# Case Study: An Antibody Fv against Tail Protein X

The target is tail protein X from *Anaerotignum*, possibly one domain of the full protein. The binder is an antibody Fv, with a heavy and a light variable domain. Residues are numbered sequentially along each chain, not by an antibody scheme.

Target sequence: MKVEILGYEDYITAEGDTFDILAFKYYTNEKLSSYIIQANLDYVDTLIFEQGISLSIPILNMTEVPESLPPWRKGETS

Starting design, heavy and light chains: VH: QVQLVQSGAEVKKPGASVKVSCKASGYDFNHLFIHWVRQAPGQGLEWIGKINGYNGKTHFNQKFEDRATLTVDRSTSTVYMELSSLRSEDTAVYYCAKSSRTGFDYWGQGTTVTVSS VL: DIQMTQSPSSLSASVGDRVTITCRTSGNIGRALAWYQQKPGKAPKLLIYNANTLADAVPSRFSGSGSGTDYTLTISSLQPEDFATYYCQHKGRNSATFGGGTKVEIK

Predicted starting complex, target first:
């Protein structure tokens, strides 16, 4: 998977937010929370956010790296 | 619908300060960032900074960091922009704007600040 | 910081002309580029976001495109109401930058 940062969205936290919850909310993938952490290094030690904290949420472009097809399937379309 | 209504025109002398208000309605102010942008006569748009409407945290264009102050009054849903040590070059129309993923989608009507000796 | 260079700074064109305005960036900004229209005495109005997506109620004669560090706004058939100044904008993590503007005058 190739990930590119396209820009940033301003976000104000709700009580109980975590980096993992936000990664799931924005990317449907909590494993991408490192992108949010890297954009908000002042809060790297925050386990659970209180209401009202400013975060910058990266807008991600996620592209699959093309897989090689098995030899008998090479040349299939779509 | 989001509305941003700004205070009226100001005339100031060099060295003074100006404070412009921006009252927001039609949106939850506690989830709102307000940006400030200015435009000198015949010139382009210049971003000043932004403020978190809930807790008042700010970020500024480096050019303005030492002279600009943004504050918020949550009880009145109002943001204030103060610019100190005014110079004639600070003569401009000052806008507040709401940010979204689509850019700055709602703007105040603008406040003219004139700095003259 | 990302610098934004717009060209031309001004132009004159006739009703019905195709008009192209460019915005060049100092580094790759993805597609986080917006275009605004500003008429005299008015606040700017959002036209295009994400480089090529029209904002609501914007006429289809406006379009945006771009690759790398070069972005364009095109008006396919200029109308009298398109007299305005146009700005590109990039919004970064804790920053925003506008281009210098392009004034479009109708002959």
């Amino acid at each position: 998977m190739k990930v590119e940062i396209l820009g940033y969205e301003d976000y104000i936290t709700a009580e109980g937010d975590t980096f993992d919850i936000l990664a799931f909310k924005y990317y449907t993938n909590e494993k991408l929370s490192s992108y949010i952490i890297q954009a908000n290094l002042d809060y790297v030690d925050t386990l659970i956010f209180e209401q009202g904290i400013s975060l910058s949420i990266p807008i991600l472009n996620m592209t699959e790296v093309p897989e090689s097809l098995p030899p008998w399937r090479k040349g299939e379309t779509s | 619908q989001v509305q941003l209504v700004q205070s009226g025109a100001e005339v100031k002398k060099p060295g003074a300060s100006v404070k412009v208000s921006c009252k927001a309605s039609g949106y939850d102010f506690n989830h709102l960032f307000i940006h400030w942008v200015r435009q000198a006569p015949g010139q382009g748009l210049e971003w000043i900074g932004k403020i978190n409407g809930y807790n008042g945290k700010t970020h500024f264009n480096q050019k303005f960091e030492d002279r600009a102050t943004l504050t918020v009054d949550r009880s009145t849903s109002t943001v204030y922009m103060e610019l100190s040590s005014l110079r004639s070059e600070d003569t401009a129309v000052y806008y507040c704007a709401k940010s979204s993923r689509t850019g700055f989608d709602y703007w105040g009507q603008g406040t003219t600040v004139t700095v003259s000796s | 910081d990302i610098q934004m260079t717009q060209s031309p700074s001004s132009l004159s064109a006739s009703v019905g002309d195709r008009v192209t305005i460019t915005c060049r960036t100092s580094g790759n900004i993805g597609r986080a580029l917006a275009w605004y229209q500003q008429k005299p005495g008015k606040a700017p109005k959002l036209l295009i976001y994400n480089a090529n997506t029209l904002a609501d109620a914007v006429p289809s004669r406006f379009s945006g495109s771009g690759s790398g560090t070069d972005y364009t706004l095109t008006i396919s058939s200029l109308q009298p109401e398109d007299f305005a100044t146009y700005y590109c904008q990039h919004k970064g993590r804790n920053s925003a930058t506008f281009g210098g503007g392009t004034k479009v005058e109708i002959k």

Nothing here was measured: the structures are computed, and each effect was judged by how confident a structure prediction model was in the interface.

## The Site

The modelled epitope was mostly two stretches of target strand, E4 to T13 and G52 to N61, with A39 and N40 at the edge. Its acidic centre was target D10, which heavy K50 and light K91 both met with salt bridges. Heavy F33 packed across D10, Y11, I12 and S54. Heavy N52, Y54 and N55 covered the turn around Q51 and G52, heavy R101 lay on E9 and I59, and light R93 packed on Y8, A39 and S56.

## Heavy H31→R + K57→D + R101→G

In the starting design, heavy H31 lay lightly against target I12 and Q51, K57 sat near Y43 and S54, and R101 packed on E9 and I59. One would expect the triple mutant to bind the target more tightly than the starting design, and it became the best design so far. R31 now hydrogen-bonded to Y11 and to the backbone of I12, while D57 and G101 made only slight contact. Arginine's longer, charged side chain may have helped, though the three mutations were not separated.

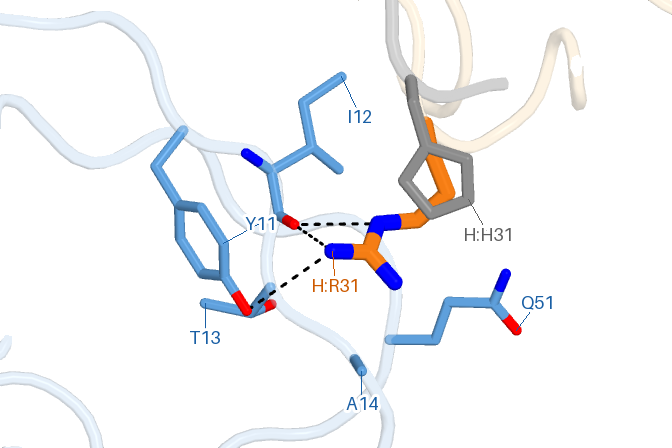
Heavy H31→R, with the old side chain in gray, the new one in orange and target residues Y11, I12, T13, A14 and Q51 in blue. Here and below, any dashes link polar atoms that lie close in one sampled model; the text counts only contacts that most of the models share.

## Light T53→S

Light T53, in CDR-L2, had no steady contact with the target. The T53→S mutant was predicted to bring no gain and no loss, so the best design so far stayed as it was. S53 made no steady contact either. A small polar residue had replaced another away from the interface, which probably explains the result.

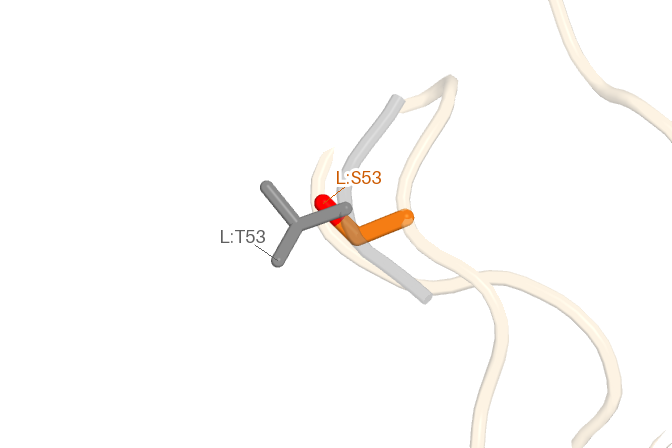
Light T53→S, with no target residue close enough to be drawn.

## Heavy H35→E + K50→N + G101→K, Light R93→V

Heavy H35 hydrogen-bonded to target D10, K50 formed a salt bridge with D10, and G101 lay near Y8 and E9. Light R93 packed on Y8 and A39, and its backbone hydrogen-bonded to S56. In this mutant, predicted recognition of the target was far poorer, and it was dropped. The model no longer placed the binder reliably, so its new contacts cannot be read. One plausible cause is charge: the mutations removed a positive side chain facing D10 and added a negative one nearby.

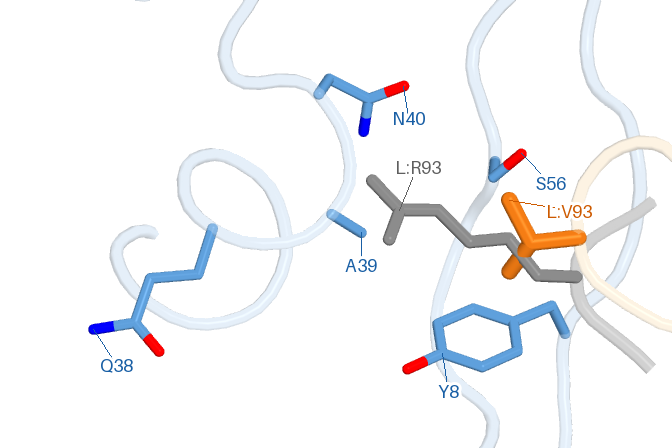
Light R93→V, shown with target residues Y8, Q38, A39, N40 and S56.

## Heavy F33→K, Light G30→S + R93→K

Heavy F33 packed on target D10, Y11, I12 and S54. Light G30 lay lightly on L6, and R93 held Y8, A39 and S56 as before. One would expect this mutant to bind the target more weakly than the best design so far, which was kept. K33 gained a salt bridge with D10 and a hydrogen bond to S54, but lost its packing on Y11 and I12. S30 packed on L6, and K93 still reached Y8, S56 and the backbone of A39. The lost aromatic surface may have cost more than the new charge pair returned.

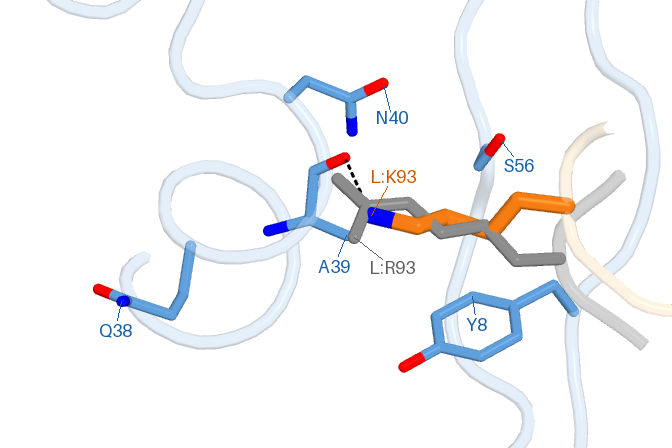
Light R93→K, shown with target residues Y8, Q38, A39, N40 and S56.

## Heavy G53→P + T102→P, Light R31→V + N94→F

Heavy T102 packed on target I59. The other three residues made only slight contacts: heavy G53 with I12, light R31 with L6 and light N94 with S56. The quadruple mutant was a keeper, predicted to bind the target better, and it became the best design so far. The direct contacts hardly explain this: P102 now only grazed E9, and the other three stayed marginal. Elsewhere, heavy D57 gained a hydrogen bond to S54, while F33 lost its packing on Y11. Proline restricts a backbone, so steadier heavy-chain loops are one possibility.

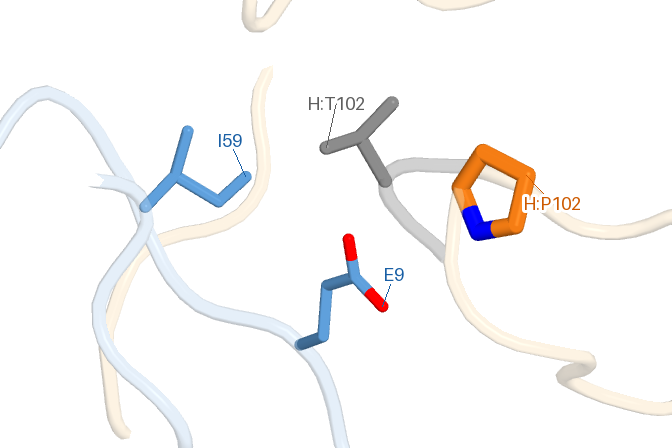
Heavy T102→P, shown with target residues E9 and I59.

## Heavy G103→S

Heavy G103, in CDR-H3, had no steady contact with the target. In the G103→S mutant, predicted recognition of the target was far better, and it became the best design so far. S103 did not touch the target either. Its neighbour P102 now packed on E9 and I59, and K50 packed on D10, although S99 lost its hydrogen bond to D10. Serine is less flexible than glycine, so the effect was probably indirect, through the shape of the loop.

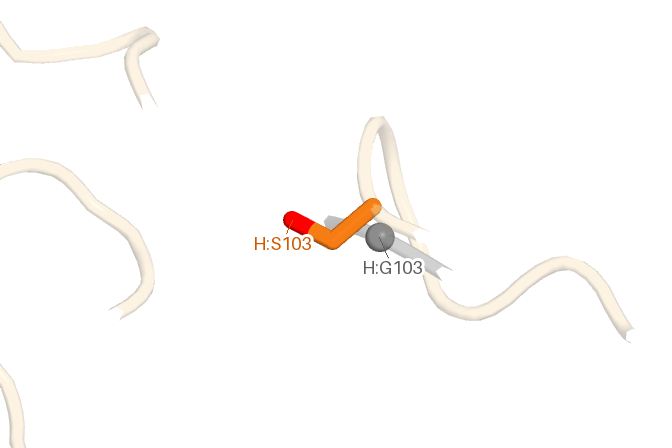
Heavy G103→S, with no target residue close enough to be drawn.

## Heavy Y54→F + G101→R + P102→T

Heavy Y54 packed on target Q51 and G52, G101 lay near E9 and D10, and P102 packed on E9 and I59. One would expect this mutant to bind the target far more weakly than the best design so far, which was retained. Yet F54 and T102 kept their packing, and R101 gained a salt bridge with E9. Only light A32 lost its packing on L6. The contacts do not account for so large a drop; losing proline's rigidity at position 102 may have contributed.

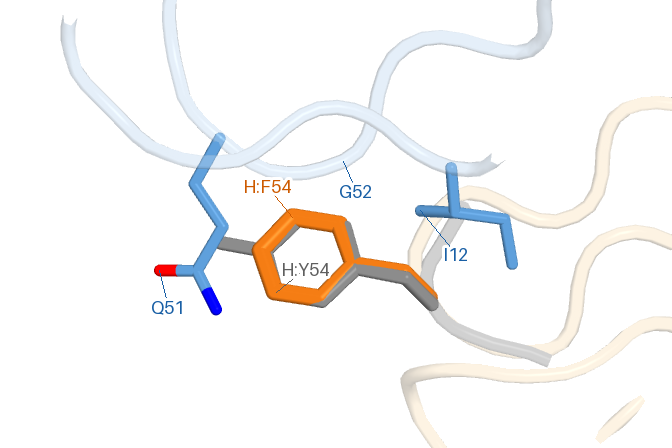
Heavy Y54→F, shown with target residues I12, Q51 and G52.

## Light K91→Y

Light K91 formed a salt bridge with target D10 and shared a backbone-to-backbone hydrogen bond with Y8. The K91→Y mutant was a drop, predicted to bind the target worse. Y91 kept the backbone bond and packed on I59, but the salt bridge was gone. Heavy H35 also lost its hydrogen bond to D10, and F33 and P102 lost some packing. With only one mutation made, the missing positive charge opposite D10 is the likeliest reason.

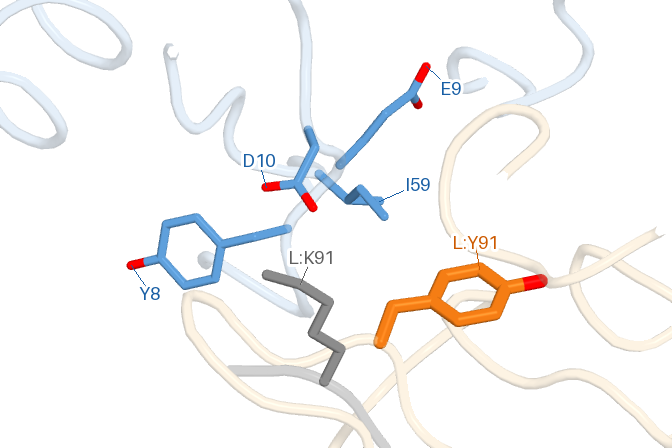
Light K91→Y, shown with target residues Y8, E9, D10 and I59.

## Heavy L32→F + F33→L + Y54→E

Heavy L32 lightly touched target I12, F33 packed on D10, I12 and S54, and Y54 packed on Q51 and G52. In this mutant, predicted recognition of the target was far poorer, and it was not carried forward. L33 packed on I12 alone and E54 on G52 alone, while F32 changed little. S99 regained contact with D10, without rescuing the prediction. The loss of two aromatic side chains that had covered more of the target probably mattered.

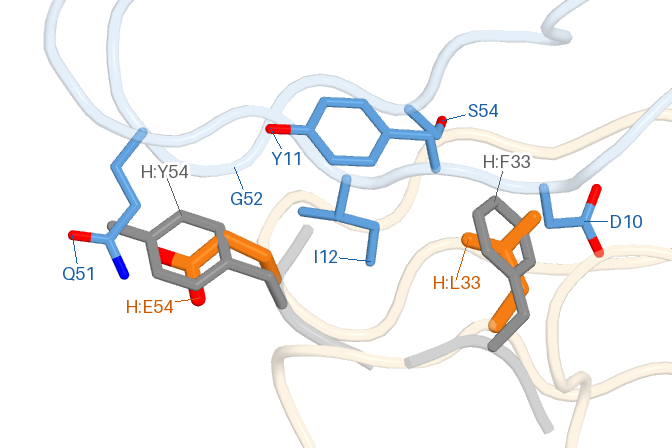
Heavy F33→L and Y54→E, shown with target residues D10, Y11, I12, Q51, G52 and S54.

## Heavy Y54→F + D57→V + G101→E + P102→T

Heavy Y54 packed on target Q51 and G52, D57 hydrogen-bonded to S54, G101 lay near E9 and D10, and P102 packed on E9 and I59. One would expect this mutant to bind the target far more weakly than the best design so far, which stayed in place. F54 kept its packing, V57 lost the hydrogen bond, E101 lay near E9, and T102 kept only a hydrogen bond from its backbone to E9. Valine's nonpolar side chain cannot replace aspartate's bond to S54, a likely part of the loss.

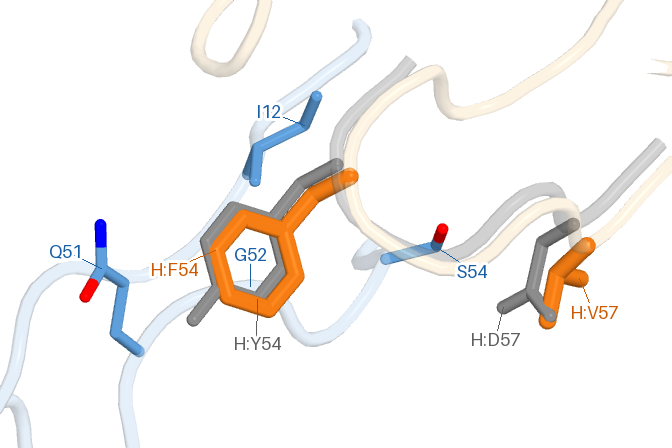
Heavy Y54→F and D57→V, shown with target residues I12, Q51, G52 and S54.

## Light K91→V

Light K91 again began with its salt bridge to target D10 and its backbone pairing with Y8. The K91→V mutant was a drop, predicted to bind the target far worse. V91 kept the backbone pairing but had no charge to offer D10. Heavy H35 lost its hydrogen bond to D10, and light R93 its packing on S56. As with tyrosine, the missing charge is the likeliest cause.

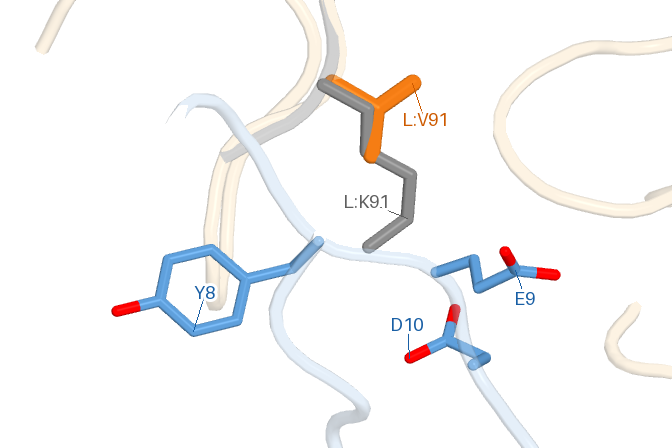
Light K91→V, shown with target residues Y8, E9 and D10.

## Heavy P53→S + Y54→R, Light N28→D + F94→I

Heavy P53 touched target I12 lightly, and Y54 packed on Q51 and G52. Light N28 hydrogen-bonded to E4, and F94 lay near S56. In this mutant, predicted recognition of the target was far poorer, and it was set aside. R54 packed on I12 and G52 and hydrogen-bonded to Q51, but D28 lost E4, and heavy R31 lost its holds on T13 and A14. Repulsion between D28 and E4, both acidic, may have contributed.

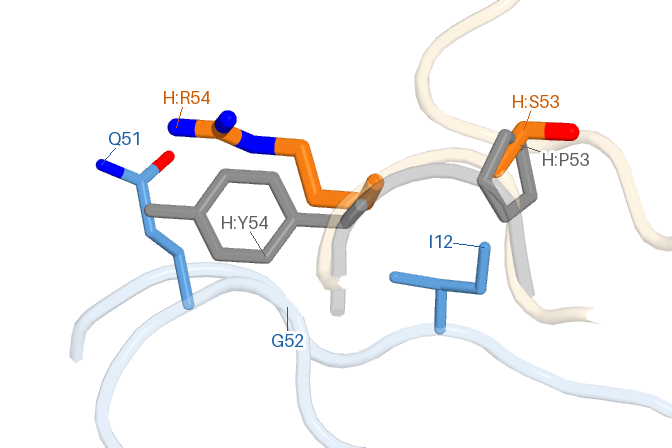
Heavy Y54→R and P53→S, shown with target residues I12, Q51 and G52.

## Heavy P53→A + N55→D + G101→A + P102→T

Heavy N55 hydrogen-bonded to the backbone of target G52. P53 lightly touched I12, G101 lay near E9 and D10, and P102 packed on E9 and I59. One would expect this mutant to bind the target far more weakly than the best design so far, which was kept. A101 packed on E9 and paired with the backbone of D10, but D55 lost its hydrogen bond, T102 lost I59, and A53 touched nothing steadily. Aspartate's charged side chain evidently did not replace asparagine's neutral one in the model, which may be part of the reason.

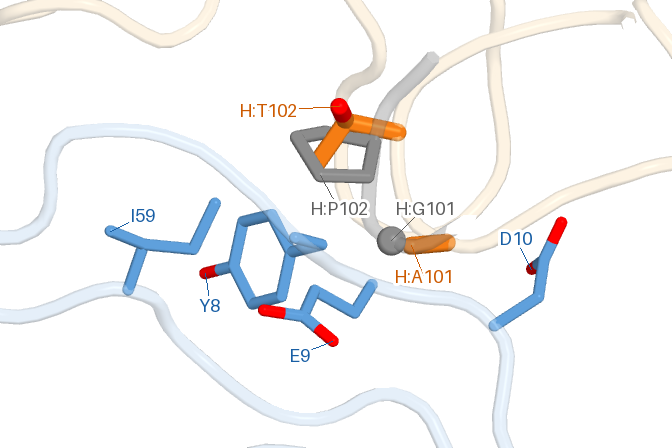
Heavy P102→T and G101→A, shown with target residues Y8, E9, D10 and I59.

## Heavy K50→M + G101→S + P102→A

Heavy K50 packed on target D10 and formed a salt bridge with it. G101 lay near E9 and D10, and P102 packed on E9 and I59. This mutant was a drop, predicted to bind the target worse. M50 still packed on D10 but without a charge, and A102 made only slight contacts. Heavy H35 and D57 also lost their hydrogen bonds. The lost charge pair is a reasonable suspect, though not an isolated one.

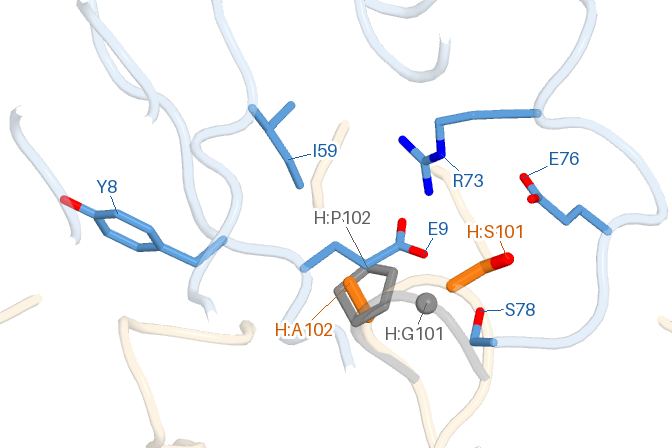
Heavy P102→A and G101→S, with the old binder laid onto the new pose and target residues including Y8, E9 and I59.

## Light H90→Y

Light H90 hydrogen-bonded to the backbone of target L6. In the H90→Y mutant, predicted recognition of the target was poorer, and the best design so far stood. Y90 kept that bond and even packed on L6 and G7, but light A32 lost its packing on L6. The larger side chain may have crowded its neighbour.

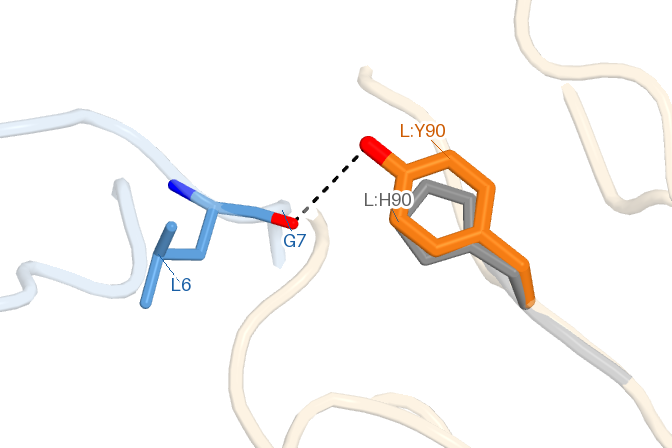
Light H90→Y, with the old binder laid onto the new pose and target residues L6 and G7.

## Heavy P53→A + Y54→Q, Light G30→I

Heavy P53 lightly touched target I12, Y54 packed on Q51 and G52, and light G30 lay near L6. One would expect this mutant to bind the target far more weakly than the best design so far, which was retained. Q54 packed on I12 and G52, and I30 packed on L6, but heavy R31 lost A14 and D57 lost its bond to S54. Glutamine has no aromatic ring to lay over the turn, a possible reason.

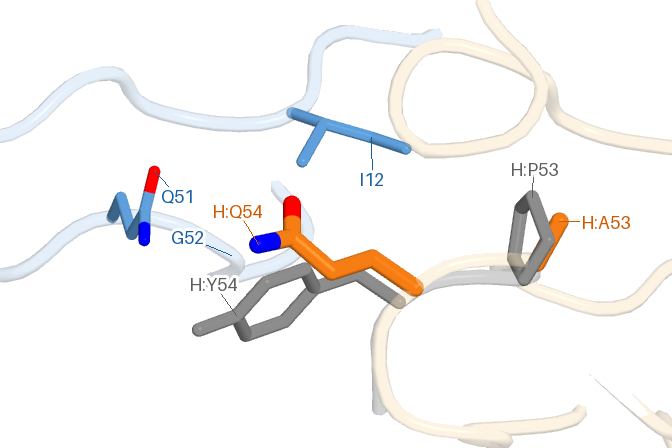
Heavy Y54→Q and P53→A, shown with target residues I12, Q51 and G52.

## The Final Design

The best design overall was the G103→S mutant, which also carried heavy R31, P53, D57, G101 and P102 and light V31 and F94. It was predicted to bind far better than the starting design.

Final design, heavy and light chains: VH: QVQLVQSGAEVKKPGASVKVSCKASGYDFNRLFIHWVRQAPGQGLEWIGKINPYNGDTHFNQKFEDRATLTVDRSTSTVYMELSSLRSEDTAVYYCAKSSGPSFDYWGQGTTVTVSS VL: DIQMTQSPSSLSASVGDRVTITCRTSGNIGVALAWYQQKPGKAPKLLIYNANTLADAVPSRFSGSGSGTDYTLTISSLQPEDFATYYCQHKGRFSATFGGGTKVEIK

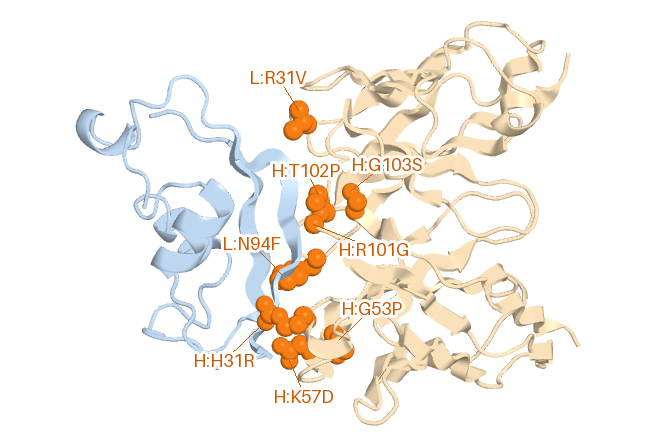
The whole final complex, with the target in pale blue, the binder in pale orange and the side chains that differ from the start as orange spheres.

## What This Target Wants from a Binder

The predictions favor positive charge around target D10. The clearest evidence is light K91, where tyrosine and valine each failed alone despite keeping the backbone bond to Y8. Heavy K50 seems to play a similar part, though its replacements came with other mutations.

Around that centre, the predictions favor aromatic side chains at heavy F33 and Y54. Lysine and leucine at 33, and glutamate, arginine and glutamine at 54, all appeared in weaker mutants. Phenylalanine at 54 kept the packing, so its part in two poor results is unclear. Polar side chains suit heavy N55 and D57 and light N28, which bond to G52, S54 and E4, while heavy R31 reaches the backbone of I12 and T13.

In CDR-H3, serine at 103 helped without touching the target, and proline at 102 is favored, though never tested alone. Light H90 is best left as histidine. Light position 53 tolerated a conservative change.

What to avoid is acidic side chains facing E4, E9 or D10, and the loss of lysine beside D10. A new contact is also no guarantee: several mutants gained salt bridges or packing and were still predicted to bind worse.